# Editing an antibody Fv against a YolD-like protein

The target is a YolD-like family protein from Bacillaceae, with this sequence: MIPNEKRKRIQLLISESMEFHFDLSFVYLQGDHIVHFIGTVHYWNEDSGEIRIVNSFNDVVRMKLVNLIAVYIIK

The starting binder is an antibody Fv: VH: QITLKESGPTLVKPTQTLTLTCTVSGFSLTRHDIHWIRQPPGKALEWLGVIRAKGNPLYNAAFMSRLTITKDNSKNQVVLTMNNMDPVDTATYYCAREATAFMVLDYWGQGTLVTVSS VL: DIQMTQSPSSLSASVGDRVTITCKASQDVDYMLAWYQQKPGKAPKLLIYDASKRYTGVPDRFSGSGYGTDFTFTISSLQPEDIATYFCQQLESLPWTFGQGTKLEIK

Predicted complex (target, then binder):
Amino acid sequence: MIPNEKRKRIQLLISESMEFHFDLSFVYLQGDHIVHFIGTVHYWNEDSGEIRIVNSFNDVVRMKLVNLIAVYIIK
Amino acid sequence: QITLKESGPTLVKPTQTLTLTCTVSGFSLTRHDIHWIRQPPGKALEWLGVIRAKGNPLYNAAFMSRLTITKDNSKNQVVLTMNNMDPVDTATYYCAREATAFMVLDYWGQGTLVTVSS
Amino acid sequence: DIQMTQSPSSLSASVGDRVTITCKASQDVDYMLAWYQQKPGKAPKLLIYDASKRYTGVPDRFSGSGYGTDFTFTISSLQPEDIATYFCQQLESLPWTFGQGTKLEIK
């Protein structure tokens, strides 16, 4: 049960990160593992639910929003 | 109105360094990645590299030993520098803006032809 | 690097014809495929992104389809102003790579 308010907050953070290019801390499920990644959201496809996150070293993480556990502002 | 315009020399001698400036208008360099692409005569377009909105560059491995991309957000300028030019580097050079959220090049400059010859 | 093979290299068609151009990627690019129009001496114009989505202001006679490695670009009814070179670009992985282009002419 994920409240609509949490979903709206996550969507706002993602949109702001894409527009203003600031980092977010992502906690997500990759297979059986909980993984952390810090980066700027670069791409969001609302149809597929895919986002792509890029860090300052140009490493790229691709994930589906269904696997996202939590998102935090870094700065 | 969103625009990008490339400027710099149109003729360069082999071994010389090319410097091209992309001047942008209608948007902020702090909110868009800027890519450099070239097209040799009669050949496919080649991606050279990108300067991210945050200021970090990334280069195509084929060119990274001699390519530098920098920018000045307050001047709305992105600068491409390519060392050790060779006649095979003759091409039309473009700068292009990456669209927010879509990872596509939505606005391109008109391009500038750079000829490398003796 | 992902190679983009575009066909045909050139195409001659009449006004009102349905025109089809294909791109084949050497590796899976999912839906990260764009189509551009370029007229001589002009900047490329984005037409299609995410394989099938029309960019703002693009007429609905332009369409794209495909997923993975095989992509198709279609002009449903060719207009005189559509004479140009068309090319695809994969945006799945860096370096981004382009098809060689299809030159479209009127019969």

Binder residues carry the prefix H: for the heavy chain or L: for the light chain, and residues without a prefix belong to the target. Numbering runs sequentially along each chain rather than following an antibody scheme. All structures and outcomes here are computed predictions, untested by experiment.

The site extends from the helical residues M18, E19 and F20, past the loop residues H21 and D23, onto strands bearing H42, Y43, W44, R52, N58 and R62. The heavy chain covers the helix and the surface around H42 and N58, while the light chain faces Y43 and several charged residues. Each round is compared with the parent sequence, the best design up to that point.

## Round 1: H:K54→Q

H:K54→Q, in CDR-H2, is predicted to be strongly deleterious. The lysine lies against H21, forms a salt bridge with D23 and hydrogen-bonds to T40. Glutamine can make hydrogen bonds but has no charge to offer D23, which may explain the loss. The variant cannot be placed reliably on the target, so its own contacts are unknown. Lysine stays.

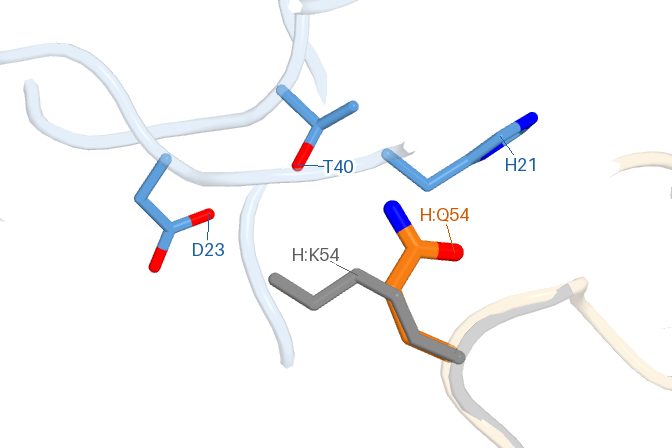
H:K54→Q is laid onto the parent pose, with the old side chain in gray, the new one in orange and target residues H21, D23 and T40 in blue. Throughout, dashed lines are the polar contacts of just the one model drawn; the text goes by what most predictions agree on, which may be fewer bonds.

## Round 2: H:A101→R

In CDR-H3, H:A101→R is predicted to be neutral. Alanine touches M18 and makes a backbone-to-backbone hydrogen bond with W44. Arginine exchanges both for a hydrogen bond to S15, and neighboring H:T100 also loses contact with M18. The gain and losses may roughly cancel, and the parent sequence is unchanged.

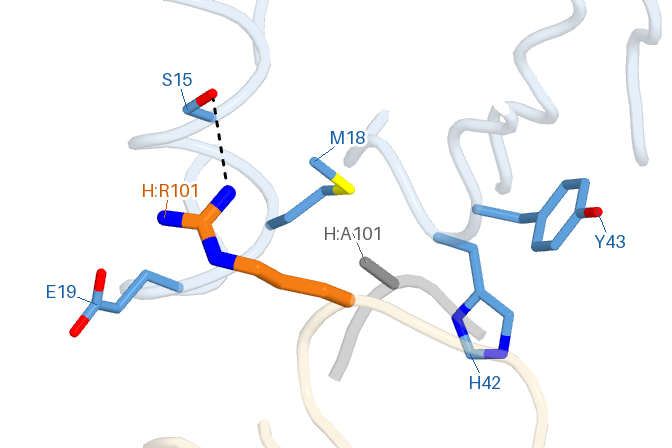
H:A101→R is shown with target residues S15, M18, E19, H42 and Y43.

## Round 3: H:R52→Y

The CDR-H2 edit H:R52→Y is predicted to be strongly deleterious. Arginine hydrogen-bonds to N58 from the end of a long, flexible side chain. Tyrosine holds its hydroxyl on a rigid ring and may be unable to reproduce that geometry, although there is no dependable pose in which to check. The edit is discarded.

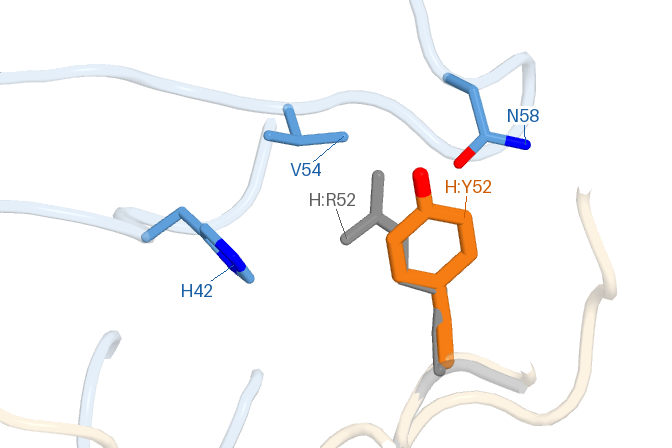
H:R52→Y is laid onto the parent pose beside target residues H42, V54 and N58.

## Round 4: L:Y31→H

L:Y31→H, in CDR-L1, is predicted to be beneficial. Tyrosine rests against Y43 and N45 and hydrogen-bonds to S48 and E50. Histidine instead hydrogen-bonds directly to Y43 and N45. Its smaller ring, whose nitrogens can donate or accept hydrogen bonds, plausibly fits this polar patch better. L:H31 enters the parent sequence.

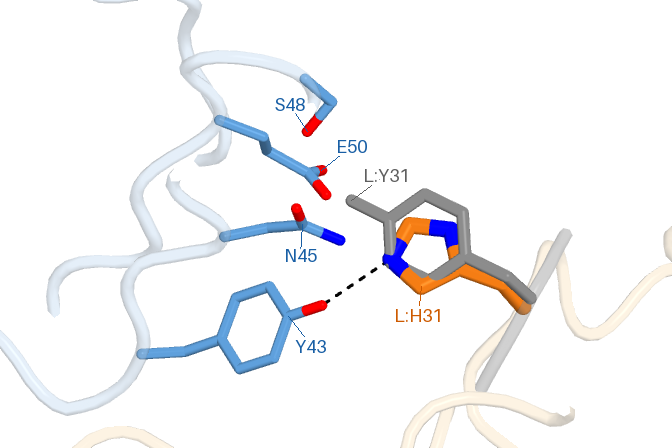
L:Y31→H is shown among target residues Y43, N45, S48 and E50.

## Round 5: H:R52→F

H:R52→F is predicted to be strongly deleterious. In the current parent sequence, the arginine leans on H42 as well as bonding to N58. Phenylalanine could pack against a histidine, but it has neither a charge nor a side-chain donor for N58. That loss of polarity is only a possible cause, since the variant's placement is uncertain. Arginine is retained.

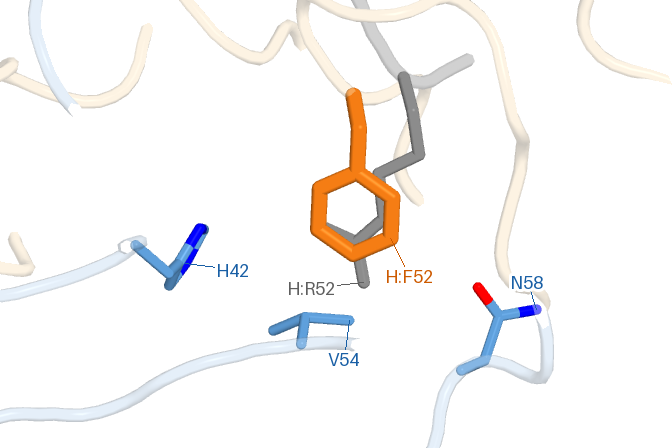
H:R52→F appears beside target residues H42, V54 and N58.

## Round 6: L:K53→Q

In CDR-L2, L:K53→Q is predicted to be deleterious. Lysine forms a salt bridge with D47 in a target loop, which the neutral amide of glutamine cannot do. No trustworthy pose emerges for the variant, but the result suggests that this charge pair is useful. The parent sequence keeps lysine.

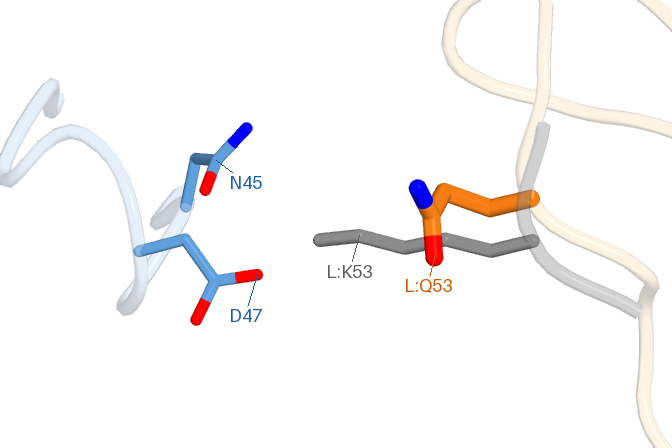
L:K53→Q is shown near target residues N45 and D47.

## Round 7: H:A101→G

H:A101→G is predicted to be beneficial. Removing the methyl group gives up this residue's contact with M18 but preserves the backbone hydrogen bond with W44. Elsewhere, H:K54 regains the bond to T40 seen in the starting design. Glycine allows backbone angles that other residues disfavor, so CDR-H3 may settle against the strand with less strain. The edit is carried forward alongside L:H31.

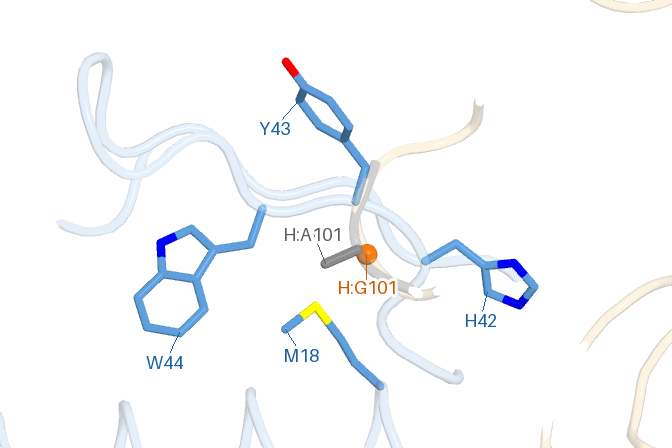
H:A101→G is shown with target residues M18, H42, Y43 and W44.

## Round 8: H:E98→D

The CDR-H3 edit H:E98→D is predicted to be deleterious. Glutamate only grazes H42 in the parent sequence, and the shorter aspartate makes no persistent target contact. H:M103 also loses its packing against H42, although H:N56 gains packing against S56. Since the charge is unchanged, glutamate's extra length may help organize the loop around H42. Glutamate stays.

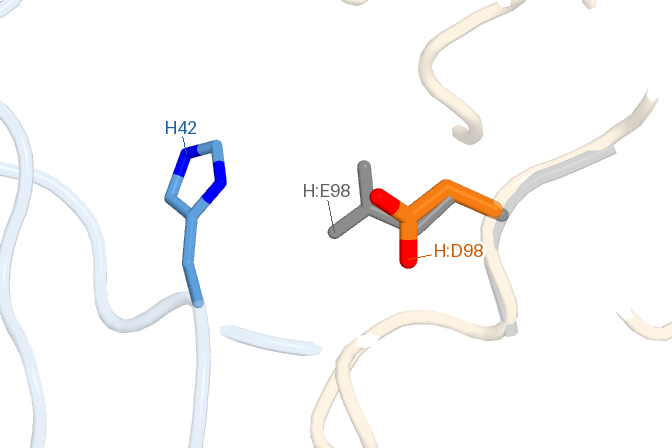
H:E98→D appears next to target residue H42.

## Round 9: H:F102→M

H:F102→M, also in CDR-H3, is predicted to be strongly beneficial. Both side chains merely brush H42 and Y43, so the target contacts do not explain the gain. Flexible methionine may fit within the antibody's own loops more easily than a rigid ring does. H:M102 joins H:G101 and L:H31 in the parent sequence.

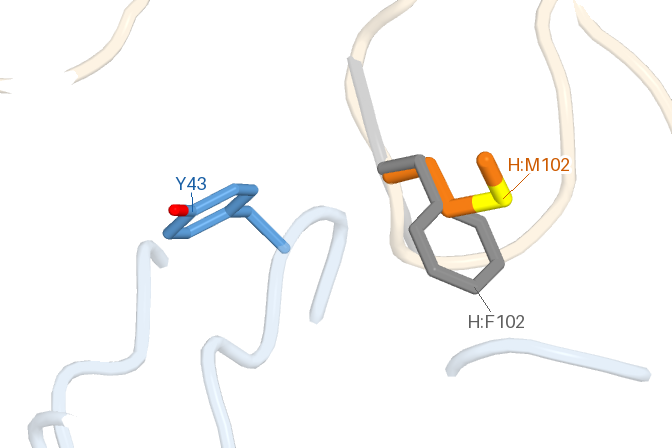
H:F102→M is shown beside target residue Y43.

## Round 10: H:R52→W

H:R52→W is predicted to be deleterious. Tryptophan keeps both the packing against H42 and the hydrogen bond to N58, perhaps explaining why the penalty is milder than with tyrosine or phenylalanine, though the parent sequences differ. However, the positive charge is gone, and H:N56 loses its bond to the backbone of S56. None of these aromatic residues matches arginine, which remains in place.

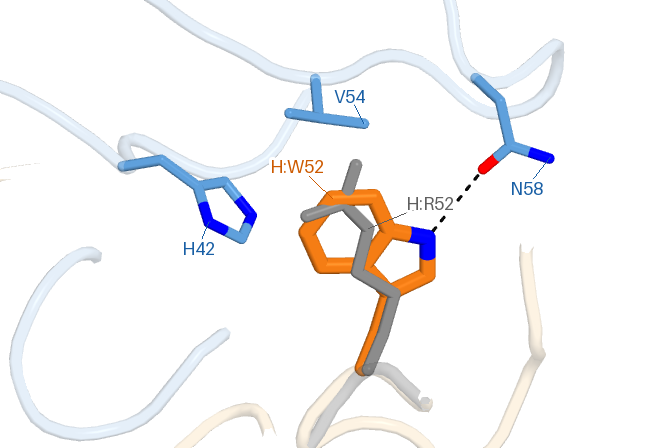
H:R52→W is shown with target residues H42, V54 and N58.

## Round 11: H:G101→S

The edit H:G101→S is predicted to be strongly deleterious. Serine keeps the backbone bond with W44 and restores contact with M18, but H:M103 no longer packs against the target's R52. Size alone is an unlikely explanation, given that arginine and alanine perform alike here. The loop more plausibly benefits from the backbone freedom of glycine, which is retained.

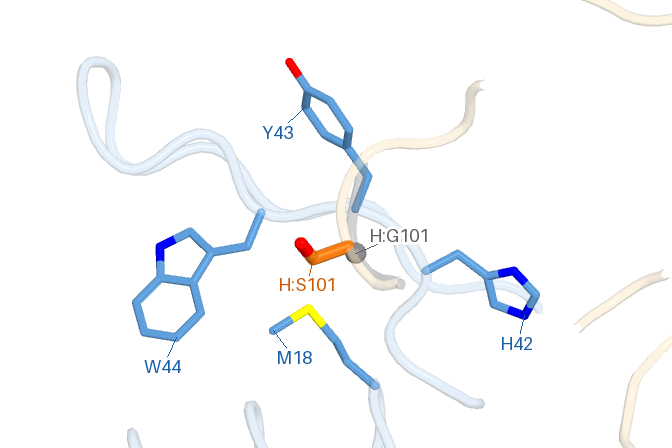
H:G101→S appears among target residues M18, H42, Y43 and W44.

## Round 12: H:D33→S

In CDR-H1, H:D33→S is predicted to be deleterious. Aspartate hydrogen-bonds to H42 in the parent sequence, whereas serine finds no lasting partner on the target. Its hydroxyl probably lacks the reach of the carboxylate, and a new bond from H:N56 to N58 does not appear to compensate. Aspartate stays.

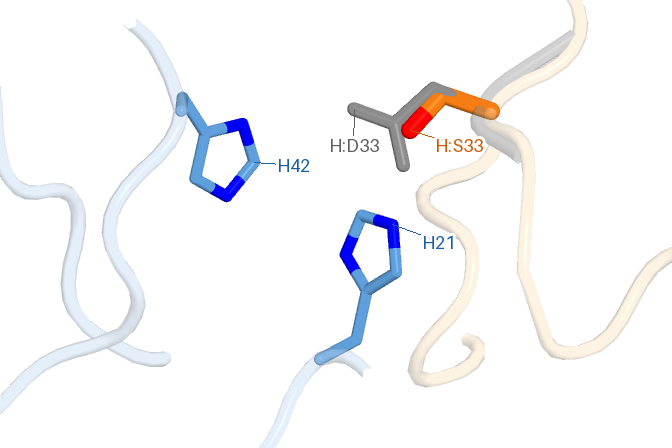
H:D33→S is shown near target residues H21 and H42.

## Round 13: H:M103→Y

H:M103→Y, in CDR-H3, is predicted to be deleterious. Methionine and tyrosine both sit against H42, Y43 and R52, so the contacts alone do not account for the difference. A pliable side chain may follow this uneven surface more closely than a flat ring can. The edit is not kept.

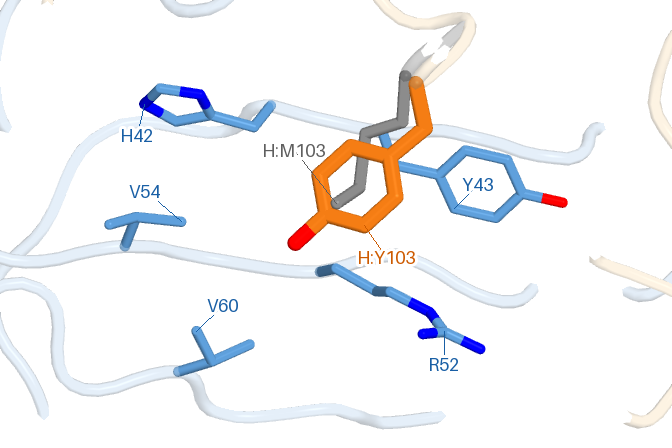
H:M103→Y is shown with target residues H42, Y43, R52, V54 and V60.

## Round 14: H:R31→S

The CDR-H1 edit H:R31→S is predicted to be strongly deleterious. Arginine engages the target helix through a salt bridge with E19 and packing against F20. Serine loses both, preserving only the backbone hydrogen bond to H21. The position therefore seems to need the charge and length of arginine, although this edit cannot separate the two. The parent sequence stands.

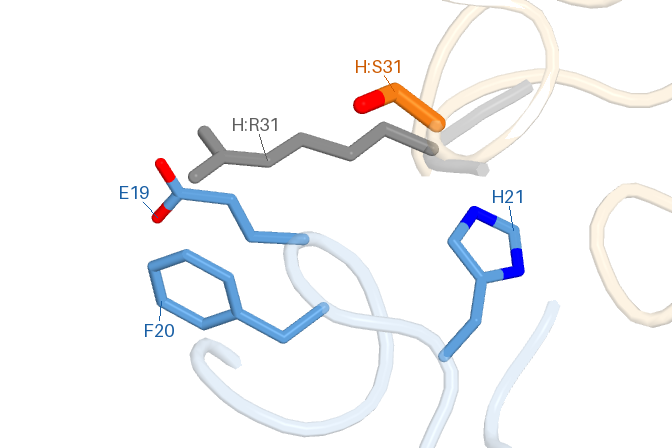
H:R31→S appears beside target residues E19, F20 and H21.

## Round 15: L:D50→Y

L:D50→Y, in CDR-L2, is predicted to be strongly deleterious. The compact aspartate both touches Y43 and hydrogen-bonds to it. Tyrosine removes the charged acceptor and may crowd a target residue already flanked by L:M32 and H:M103. This reading is tentative because the variant has no reliably modelled pose. Aspartate is retained.

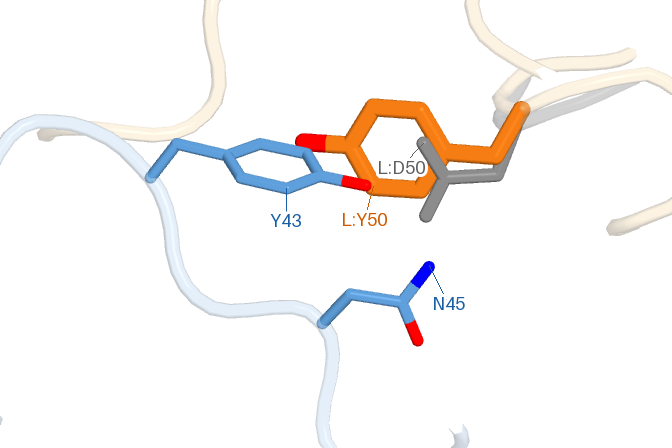
L:D50→Y is laid onto the parent pose near target residues Y43 and N45.

## Round 16: L:M32→L

In CDR-L1, L:M32→L is predicted to be deleterious. Methionine spans Y43 and R52, while leucine contacts only Y43. Both are hydrophobic, but the shorter, branched leucine apparently cannot reach across to the target arginine. Methionine stays.

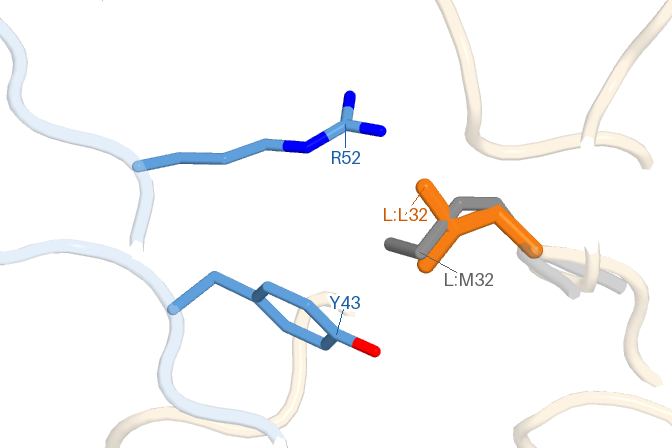
L:M32→L is shown with target residues Y43 and R52.

## Round 17: H:T100→P

H:T100→P is predicted to be deleterious. Threonine packs against M18, which proline only skims. Further along CDR-H3, H:G101 gains a backbone-to-backbone bond with H42, while H:M103 loses contact with R52. Proline's constrained backbone probably shifts the loop, costing more in packing than the added bond returns. Threonine is kept.

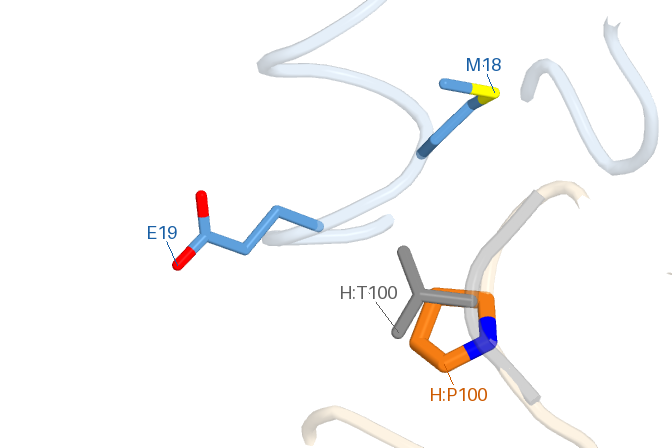
H:T100→P appears next to target residues M18 and E19.

## The resulting design

The best design carries H:A101→G/H:F102→M/L:Y31→H. Together these edits are predicted to be strongly beneficial relative to the start, and the interface is modelled with confidence.

Its sequence is: VH: QITLKESGPTLVKPTQTLTLTCTVSGFSLTRHDIHWIRQPPGKALEWLGVIRAKGNPLYNAAFMSRLTITKDNSKNQVVLTMNNMDPVDTATYYCAREATGMMVLDYWGQGTLVTVSS VL: DIQMTQSPSSLSASVGDRVTITCKASQDVDHMLAWYQQKPGKAPKLLIYDASKRYTGVPDRFSGSGYGTDFTFTISSLQPEDIATYFCQQLESLPWTFGQGTKLEIK

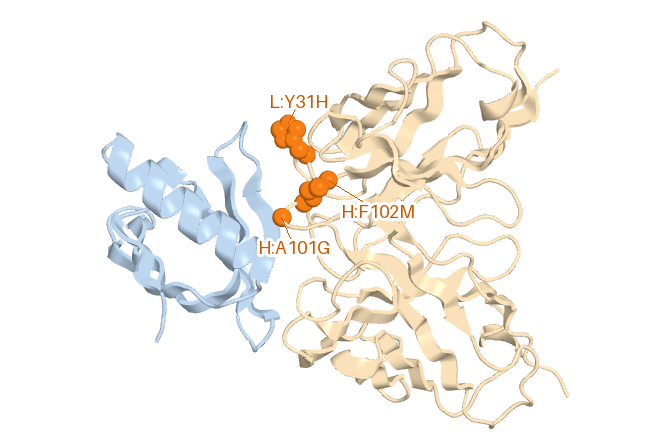
The whole complex shows the target in pale blue and the binder in pale orange, with the side chains changed by H:A101→G/H:F102→M/L:Y31→H as orange spheres.

## What this target wants from a binder

The predictions favor complementary charges around the site: H:R31 against E19, H:K54 against D23 and L:K53 against D47. Each fares better than the uncharged replacement tried. L:E92 pairs with R52 and R62, and L:D30 pairs with R62 while lying near the like-charged E50, but neither position is tested by an edit.

Over H42, Y43 and R52, flexible methionines are preferred at H:M103 and L:M32, with H:D33 and L:D50 supplying carboxylates for hydrogen bonds. Beside them, H:R52 offers a long, charged donor to N58.

In CDR-H3, the favored arrangement has H:T100 against M18 and the flexible backbone of H:G101 against W44. Full-length glutamate at H:E98, methionine at H:M102 and the small polar ring of L:H31 in CDR-L1 are also preferred, although none makes a prominent target contact in the final model.

The predictions argue against aromatic replacements at H:R52, H:M103 and L:D50, against a side chain at H:G101 or proline at H:T100, and against shortening the residues that reach across to the target.